Researcher: This site presents methionine, leucine and aromatic side chains along strands edged by loops, so a binder must cover a greasy surface while accommodating the polar groups around it. The target is a glyoxalase/fosfomycin resistance/dioxygenase domain-containing protein, and the binder is a nanobody.

Target sequence: MQHLSNWIEIPVKDLPRAKKFYAQLFKAEFFDMKMGPLQYALFPTKDQYNSGALVQGDGYEPAQNGLLVYLNGGDDLNDILKQVKKSGGKVVMDKTFMGEEAGHVGIFIDTEGNRLGLQSMK

Starting nanobody: EVQLVESGGRLVRTGGSLRLSCAASGSTSSINVMGWFRQAPGKEREVVALIRVFTGSTWHADFVKGRFTISRDNAKNTVYLQMNSLKPEDTAVYYCAAADLRSRKEYWGQGTQVTVSS

The predicted pose of the binder on its target:
Amino acid sequence: MQHLSNWIEIPVKDLPRAKKFYAQLFKAEFFDMKMGPLQYALFPTKDQYNSGALVQGDGYEPAQNGLLVYLNGGDDLNDILKQVKKSGGKVVMDKTFMGEEAGHVGIFIDTEGNRLGLQSMK
Amino acid sequence: EVQLVESGGRLVRTGGSLRLSCAASGSTSSINVMGWFRQAPGKEREVVALIRVFTGSTWHADFVKGRFTISRDNAKNTVYLQMNSLKPEDTAVYYCAAADLRSRKEYWGQGTQVTVSS
């Protein structure tokens, strides 16, 4: 198995608000697609697995419990956590060293109420 | 590429029933969502019903709830719209649509005419 994840959907309540938040965190330029009430903002990707979208629509409910996805924290996830605070999110676990193999992790709540992790080696 | 071909549109009387079909062919393995839209003369195209291909979950517009049902035959890549209790205001061209989120492409059929008479 080359990749665990093929596609990730992050549920949102307010797609414009969520797009602004995640664009500021990851410097992402989203591609929008709409199918009636289903609204998607696609993360930029290089044509591979581990891609995903912000999704607003029936059946997409943000949550702080259950599945925890650790997003790519870049070179140093602390740069993203600082931006989380500025962009209206909440840091619930500051940058923490988890060992040489895991590197560093952090956890935040986005503007929609989702709990997500970050991981970087530095 | 994906081709969508609708069929089943015809003239029916008020209160009648009709089943539309949309056959998808081509590179269909990555289609995420399919659905039905309609456009009456002089009006904007509007969504009627959607089905999420991977989960089978459905959504129907309020103006058709209880009367129309979307379904899918995964083996044949065919989506259906069962229309019951038809009203004259349901008269429109019905379009099948599909979205492939990975390739960022939307596909549309040419449409099938549904006419509901009194």
């Amino acid at each position: 198995m080359q990749h665990l994840s093929n596609w990730i959907e992050i549920p949102v309540k307010d797609l414009p608000r969520a797009k602004k938040f995640y664009a500021q965190l990851f410097k992402a330029e989203f591609f929008d697609m709409k199918m009636g009430p289903l609204q998607y903002a696609l993360f930029p990707t290089k044509d591979q697995y581990n891609s995903g979208a912000l999704v607003q629509g029936d059946g997409y409910e943000p949550a702080q419990n259950g599945l925890l996805v650790y997003l790519n924290g870049g070179d140093d996830l602390n740069d993203i956590l600082k931006q989380v605070k500025k962009s209206g999110g909440k840091v619930v676990m500051d940058k923490t060293f988890m060992g040489e193999e895991a590197g560093h992790v952090g956890i935040f709540i986005d503007t929609e109420g989702n709990r997500l992790g970050l991981q970087s080696m530095k | 590429e994906v081709q969508l071909v609708e069929s089943g549109g015809r003239l029916v009387r008020t209160g009648g029933s009709l089943r539309l079909s949309c056959a998808a062919s081509g590179s269909t393995s990555s289609i995420n969502v399919m659905g039905w839209f309609r456009q009456a003369p002089g009006k904007e195209r509007e969504v009627v019903a959607l089905i999420r291909v991977f989960t089978g979950s459905t959504w129907h517009a309020d103006f058709v709830k209880g009367r129309f049902t979307i379904s899918r035959d995964n083996a044949k890549n065919t989506v259906y719209l069962q229309m019951n209790s038809l009203k004259p205001e349901d008269t429109a061209v019905y379009y099948c649509a599909a979205a492939d989120l990975r390739s960022r492409k939307e596909y549309w059929g040419q449409g099938t005419q549904v006419t509901v008479s009194s």

Modeller: Every structure and binding change here is a computational prediction, not an observation. Numbering runs sequentially along each chain, without an antibody scheme. Edits are always in the binder, and each candidate is compared with the reference, the best design so far.

Researcher: Quick check on Arg52Asn+Lys105Gln: gain, loss, or wash?

Modeller: A large predicted loss. In the reference, the binder's CDR2 Arg52 hydrogen-bonds to the backbone of target Asp58, while its CDR3 Lys105 grazes target Met33. The candidate has no reliable pose. Asparagine may be too short for that bond, but either edit could be responsible.

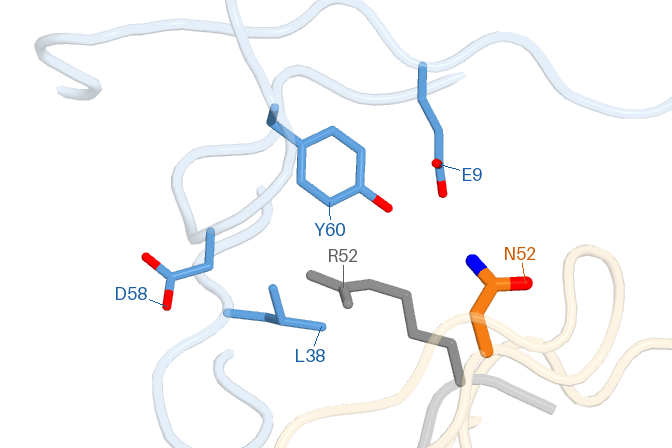
Arg52Asn near target Leu38, Asp58 and Tyr60, with the old side chain gray, the new one orange and target residues blue. Here and below, any dashes link polar atoms that lie close in one sampled model; the description keeps to bonds found in a majority of the models.

Researcher: What is the expected effect of Leu101Ile+Glu106Trp?

Modeller: Binding is expected to fall sharply. In CDR3, Leu101 rests against target Trp7, Met33 and Tyr40, and binder Glu106 also meets that methionine. The candidate cannot be placed confidently, so the effects of altered branching and a bulky ring remain unresolved.

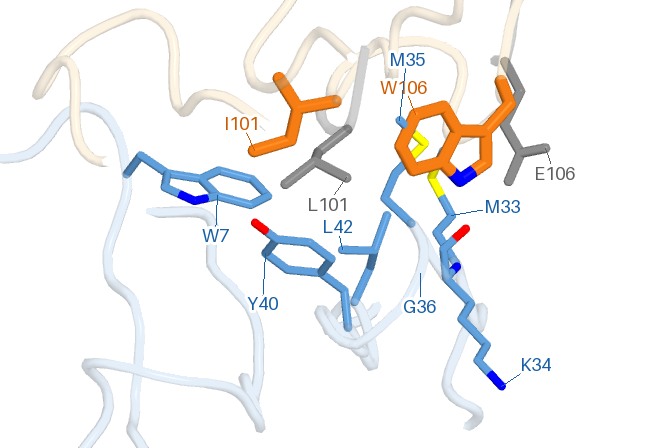
Leu101Ile+Glu106Trp overlaid on the earlier pose, with target Trp7, Met33 and Tyr40.

Researcher: Does Arg52Met damage the interface?

Modeller: Yes, predicted binding suffers badly, and no convincing pose emerges. Methionine keeps much of arginine's length but loses its charge and cannot donate a hydrogen bond to target Asp58, which may matter in this reference.

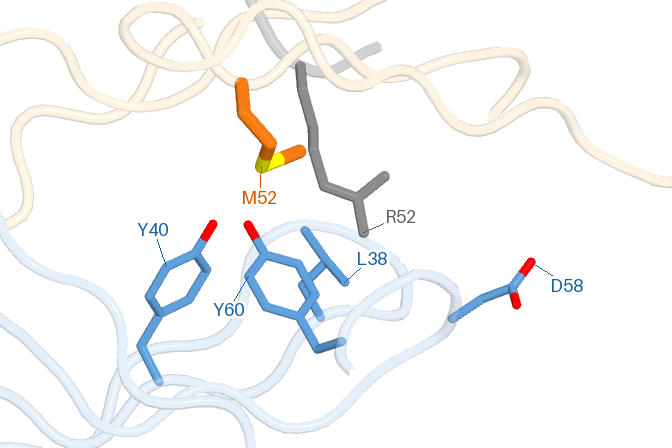
Arg52Met with target Leu38, Tyr40, Asp58 and Tyr60.

Researcher: Is Arg104Met a gain, a loss, or a wash?

Modeller: A large computed loss, with no dependable pose. The binder's CDR3 Arg104 does two jobs: it lies against target Phe31 and Leu42 and hydrogen-bonds to the backbone of target Phe43. Methionine could plausibly imitate the packing, but not the bond.

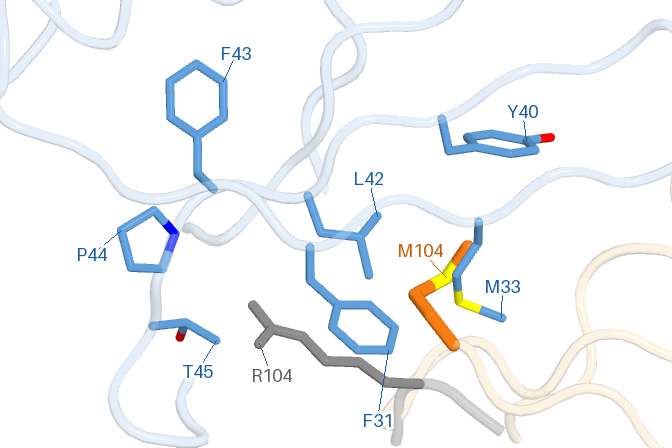
Arg104Met overlaid on the earlier pose, with target Phe31, Leu42 and Phe43.

Researcher: What should Ala99Val+Leu101Ser do to binding?

Modeller: It is expected to diminish it greatly. The binder's CDR3 Ala99 only brushes target Met33 and Met35, and the new side chains cannot be located with confidence. Small, polar serine probably suits the hydrophobic patch around target Trp7 poorly, though valine's effect is not isolated.

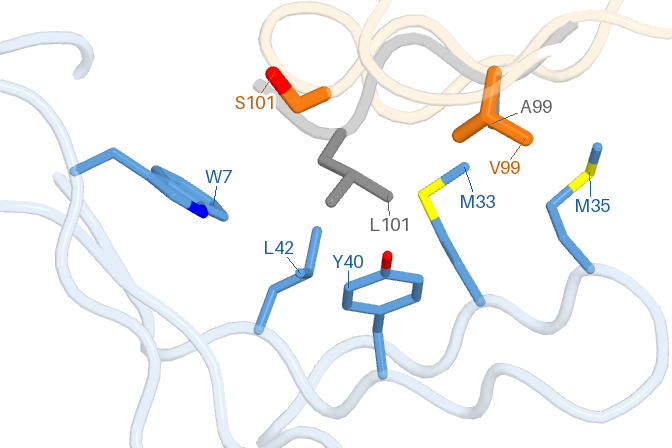
Ala99Val+Leu101Ser overlaid on the earlier pose, with target Trp7, Met33, Met35 and Tyr40.

Researcher: Does Ala99Leu harm the interface?

Modeller: No, predicted binding benefits greatly. Where alanine hardly reaches target Met33 and Met35, leucine packs against both and adds target Tyr40. Flexible methionines mould well around aliphatic groups, so leucine probably fills an underused hydrophobic space. This candidate becomes the reference.

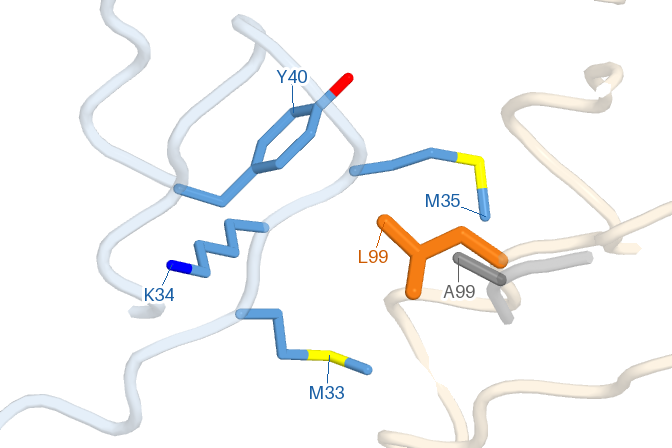
Ala99Leu with target Met33, Lys34, Met35 and Tyr40.

Researcher: Asp100Phe+Arg104Val: gain, loss, or wash?

Modeller: A heavy predicted loss, without a trustworthy pose. Binder Asp100 only skims target Met33, whereas binder Arg104 supplies packing and a backbone bond. Valine lacks arginine's reach and side-chain donors, making it a suspect, although the added phenylalanine may contribute.

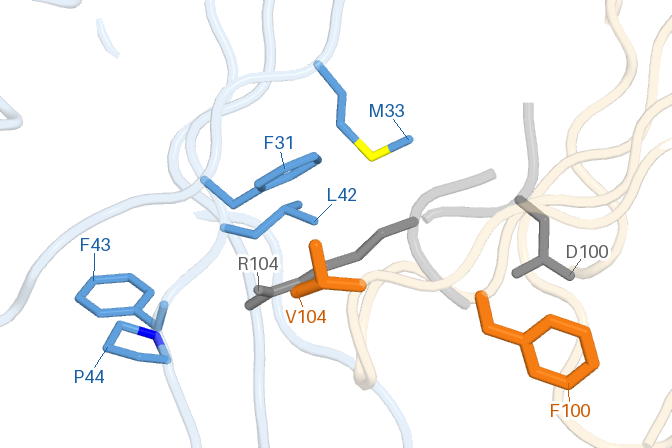
Asp100Phe+Arg104Val with target Phe31, Met33, Leu42 and Phe43.

Researcher: What is expected from Val33Leu+Leu101Pro?

Modeller: Much weaker predicted binding. In CDR1, leucine keeps valine's contacts with target Met35 and Leu38. Proline retains target Trp7, Tyr40 and Leu42 but loses Met33. Elsewhere, binder Arg52 stops packing against target Tyr60, and binder Asn32 gains a hydrogen bond to target Glu9. Proline may distort CDR3, but neither edit is isolated.

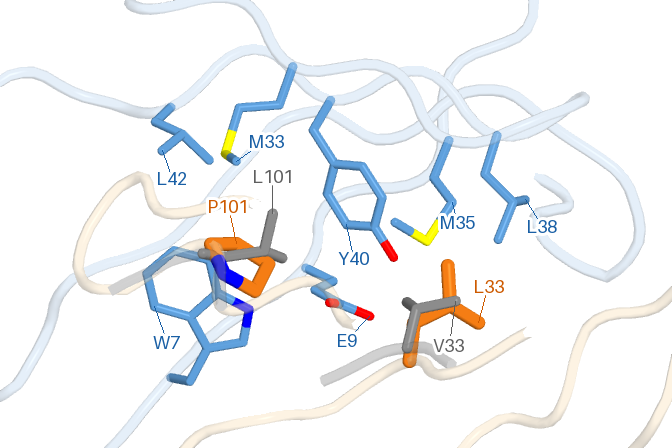
Val33Leu+Leu101Pro with target Trp7, Met33, Met35, Leu38 and Tyr40.

Researcher: Does Arg52Ile+Asp100Val damage the interface?

Modeller: No, modelled binding holds, and the reference stays. Isoleucine gives up the bond to target Asp58 but packs against target Leu38 and Tyr60, while binder Val33 gains target Tyr40. The new Val100, like aspartate, scarcely meets the target. Hydrophobic packing may offset the missing bond, which appears dispensable in this setting.

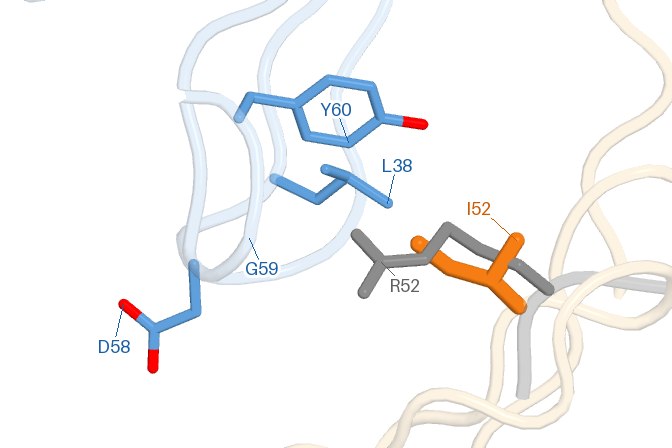
Arg52Ile with target Leu38, Asp58, Gly59 and Tyr60.

Researcher: Quick check on Leu101Val: gain, loss, or wash?

Modeller: A predicted wash, so the reference is unchanged. Valine keeps target Trp7, Met33 and Tyr40 but drops Leu42. Binder Asn32 gains a hydrogen bond to target Tyr40, and binder Leu50 loses target Leu38. A smaller aliphatic group seems sufficient here.

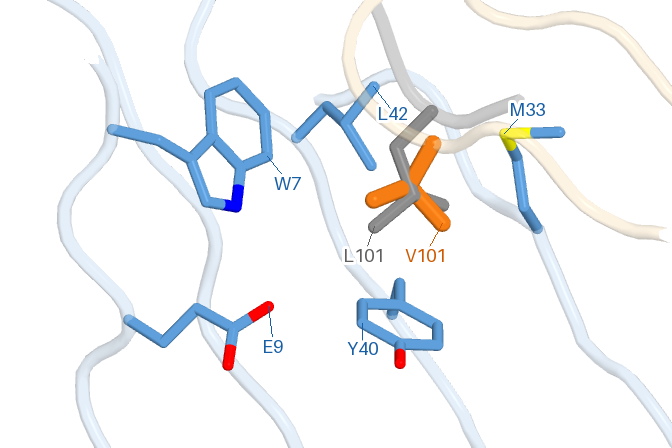
Leu101Val with target Trp7, Met33, Tyr40 and Leu42.

Researcher: How should Arg52Asn+Arg102Ala affect binding?

Modeller: It is expected to weaken it. Asparagine loses the bond to target Asp58 and only grazes Tyr60. Alanine removes a faint CDR3 contact with target Gln48, and binder Leu101 loses target Met33. Asparagine seems to offer no compensating packing, though the edits may share responsibility.

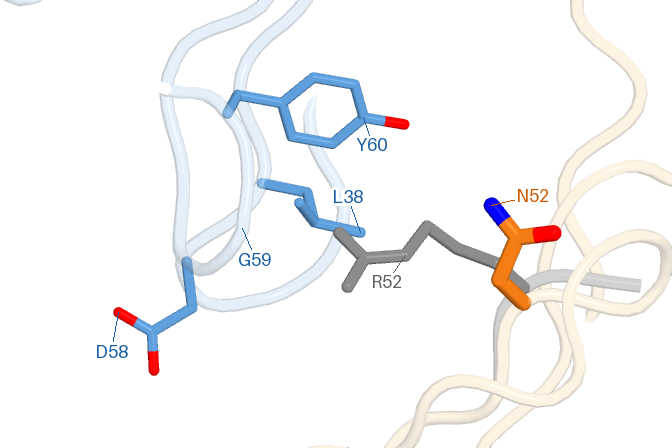
Arg52Asn with target Leu38, Asp58, Gly59 and Tyr60.

Researcher: Does Phe54Ile hurt the interface?

Modeller: No, binding is predicted to hold. Neither side chain at this CDR2 position makes lasting contact with the target, which probably explains the indifference. The edit is not kept.

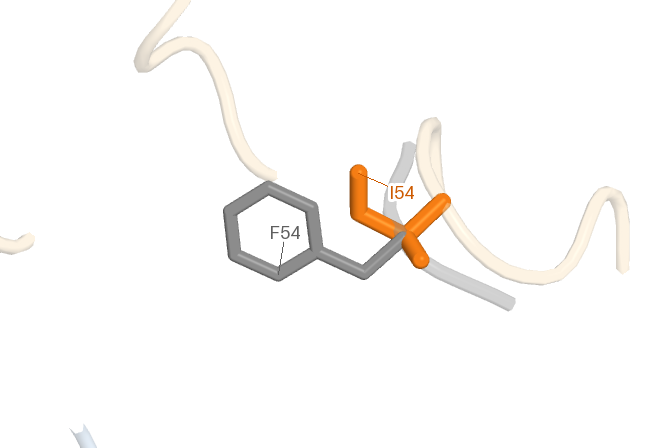
Phe54Ile, with no target residue near enough to draw.

Researcher: Leu101Gly: gain, loss, or wash?

Modeller: A large modelled loss, leaving no credible pose. Glycine removes the side chain that covers target Trp7, Met33, Tyr40 and Leu42. That probably leaves the patch exposed and may also loosen CDR3.

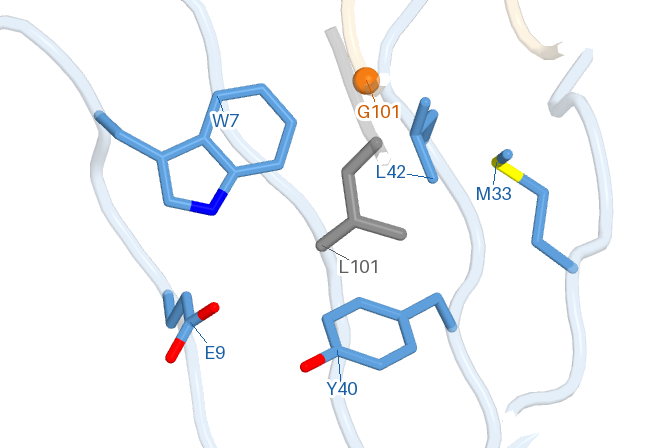
Leu101Gly with target Trp7, Met33, Tyr40 and Leu42.

Researcher: What is the expected effect of Arg102Gln+Arg104Thr?

Modeller: A steep drop in predicted binding, with the placement uncertain. Binder Arg102 has only a glancing contact with target Gln48, so replacing binder Arg104 is the likelier cause. Threonine can hydrogen-bond, but is probably too short to cross target Phe31 and Leu42 and reach the Phe43 backbone.

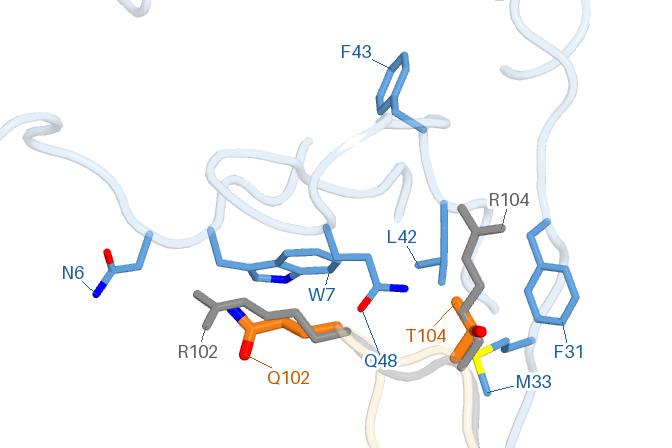
Arg102Gln+Arg104Thr with target Phe31, Leu42, Phe43 and Gln48.

Researcher: Does Leu50Thr+Leu101Val damage the interface?

Modeller: No, predicted binding benefits, and both edits join Ala99Leu in the reference. In CDR2, threonine keeps target Met35 but releases Pro37 and Leu38. Valine retains all four of leucine's partners, and binder Leu99 trades target Tyr40 for Lys34. Since Leu101Val alone is neutral, the gain seems to need Leu50Thr, by itself or in combination. The contacts do not explain why.

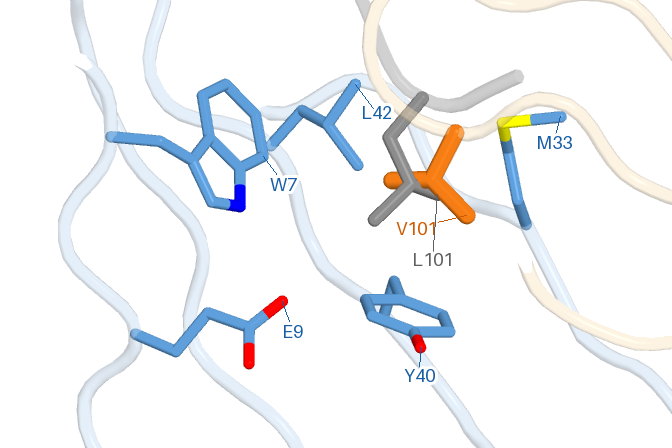
Leu101Val with target Trp7, Glu9, Met33, Tyr40 and Leu42.

Researcher: Is Met34Val a gain, a loss, or a wash?

Modeller: A computed wash, and it is not carried forward. This binder CDR1 position only brushes target Met35 with either side chain, so there is apparently little at stake.

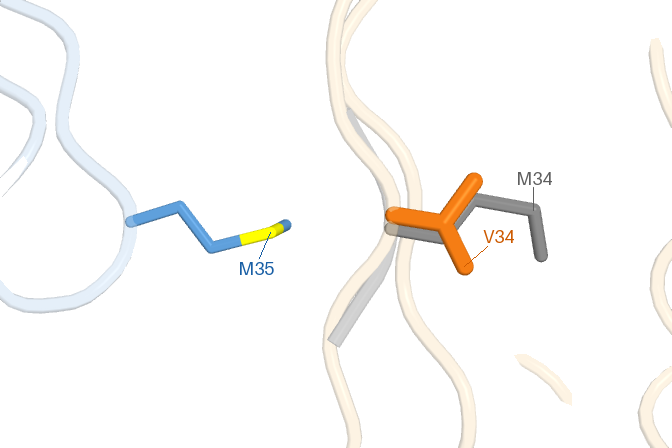
Binder Met34Val beside target Met35.

Researcher: What should Leu99Glu do to binding?

Modeller: It is expected to diminish it severely, and no reliable pose remains. Binder Leu99 lies against target Met33, Lys34 and Met35. Despite the nearby lysine, burying a carboxylate between methionines probably costs more in lost hydration than any charge pairing returns.

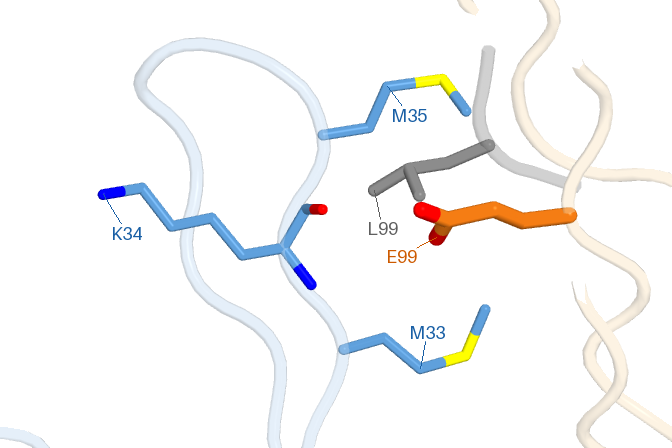
Leu99Glu with target Met33, Lys34 and Met35.

Researcher: Does Leu99Ala+Val101Pro harm the interface?

Modeller: Yes, modelled binding suffers greatly. Alanine hardly reaches target Met33 and Met35, and proline keeps only target Tyr40. Binder Asn32 and Arg52 gain hydrogen bonds to target Tyr40 and Tyr60 respectively, and binder Ala97 meets target Met35. These additions apparently cannot replace the lost hydrophobic packing.

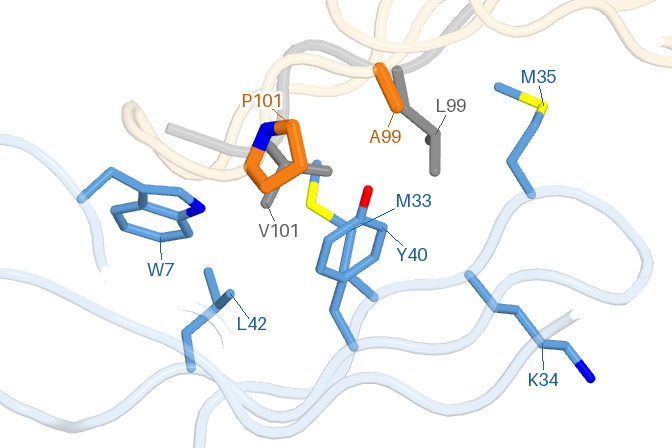
Leu99Ala+Val101Pro with target Trp7, Met33, Met35 and Tyr40.

Researcher: Quick check on Leu99Phe: gain, loss, or wash?

Modeller: A large predicted loss. Phenylalanine still meets target Met33 and Met35 but loses Lys34. Binder Val33 also loses target Leu38, and binder Phe37 and Thr50 lose target Met35. The rigid ring may prop the surfaces apart.

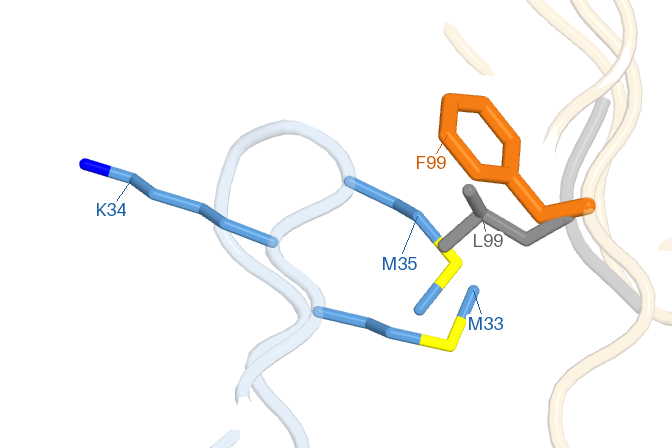
Leu99Phe with target Met33, Lys34 and Met35.

Researcher: Which design comes out best overall?

Modeller: The one carrying Leu50Thr+Ala99Leu+Leu101Val. It is predicted to bind far better than the start, with moderate confidence in its modelled interface.

Final sequence: EVQLVESGGRLVRTGGSLRLSCAASGSTSSINVMGWFRQAPGKEREVVATIRVFTGSTWHADFVKGRFTISRDNAKNTVYLQMNSLKPEDTAVYYCAALDVRSRKEYWGQGTQVTVSS

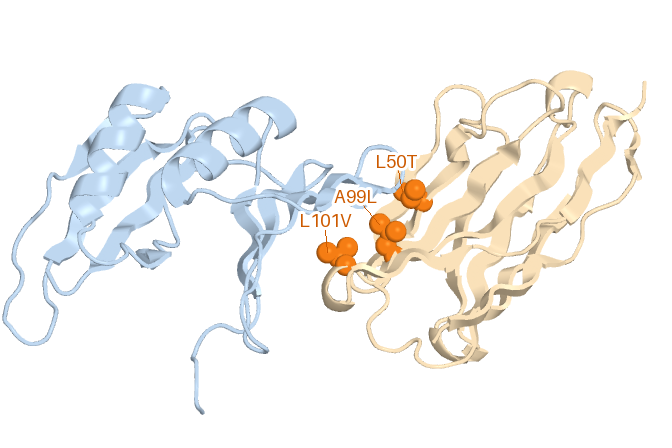
The whole final complex, with the target pale blue, the binder pale orange and side chains that differ from the start as orange spheres.

Researcher: What does this target want from a binder?

Modeller: The predictions favor well-sized aliphatic side chains in CDR3. At binder position 99, leucine suits target Met33 and Met35, whereas alanine seems too small, phenylalanine too bulky and glutamate too polar. Binder position 101 takes leucine or valine against target Trp7, Met33, Tyr40 and Leu42. Glycine is disfavored there, as are the paired edits containing serine or proline.

They also favor keeping binder Arg104, which combines packing with a bond to the target Phe43 backbone. Every candidate replacing it fares far worse. Binder Arg52 is the safer choice near target Asp58 and Tyr60: isoleucine is tolerated in one pairing, but candidates with asparagine or methionine fall behind.

Around that core, binder Val33, Phe37 and Thr50 surround target Met35, with threonine preferred to leucine at position 50 alongside binder Val101. Binder Val47 and Trp59 cover the target's Gly36 and Pro37 loop. Overall, the predictions favor a snug hydrophobic fit over added bulk, with long polar side chains reaching the target's backbone at the edges.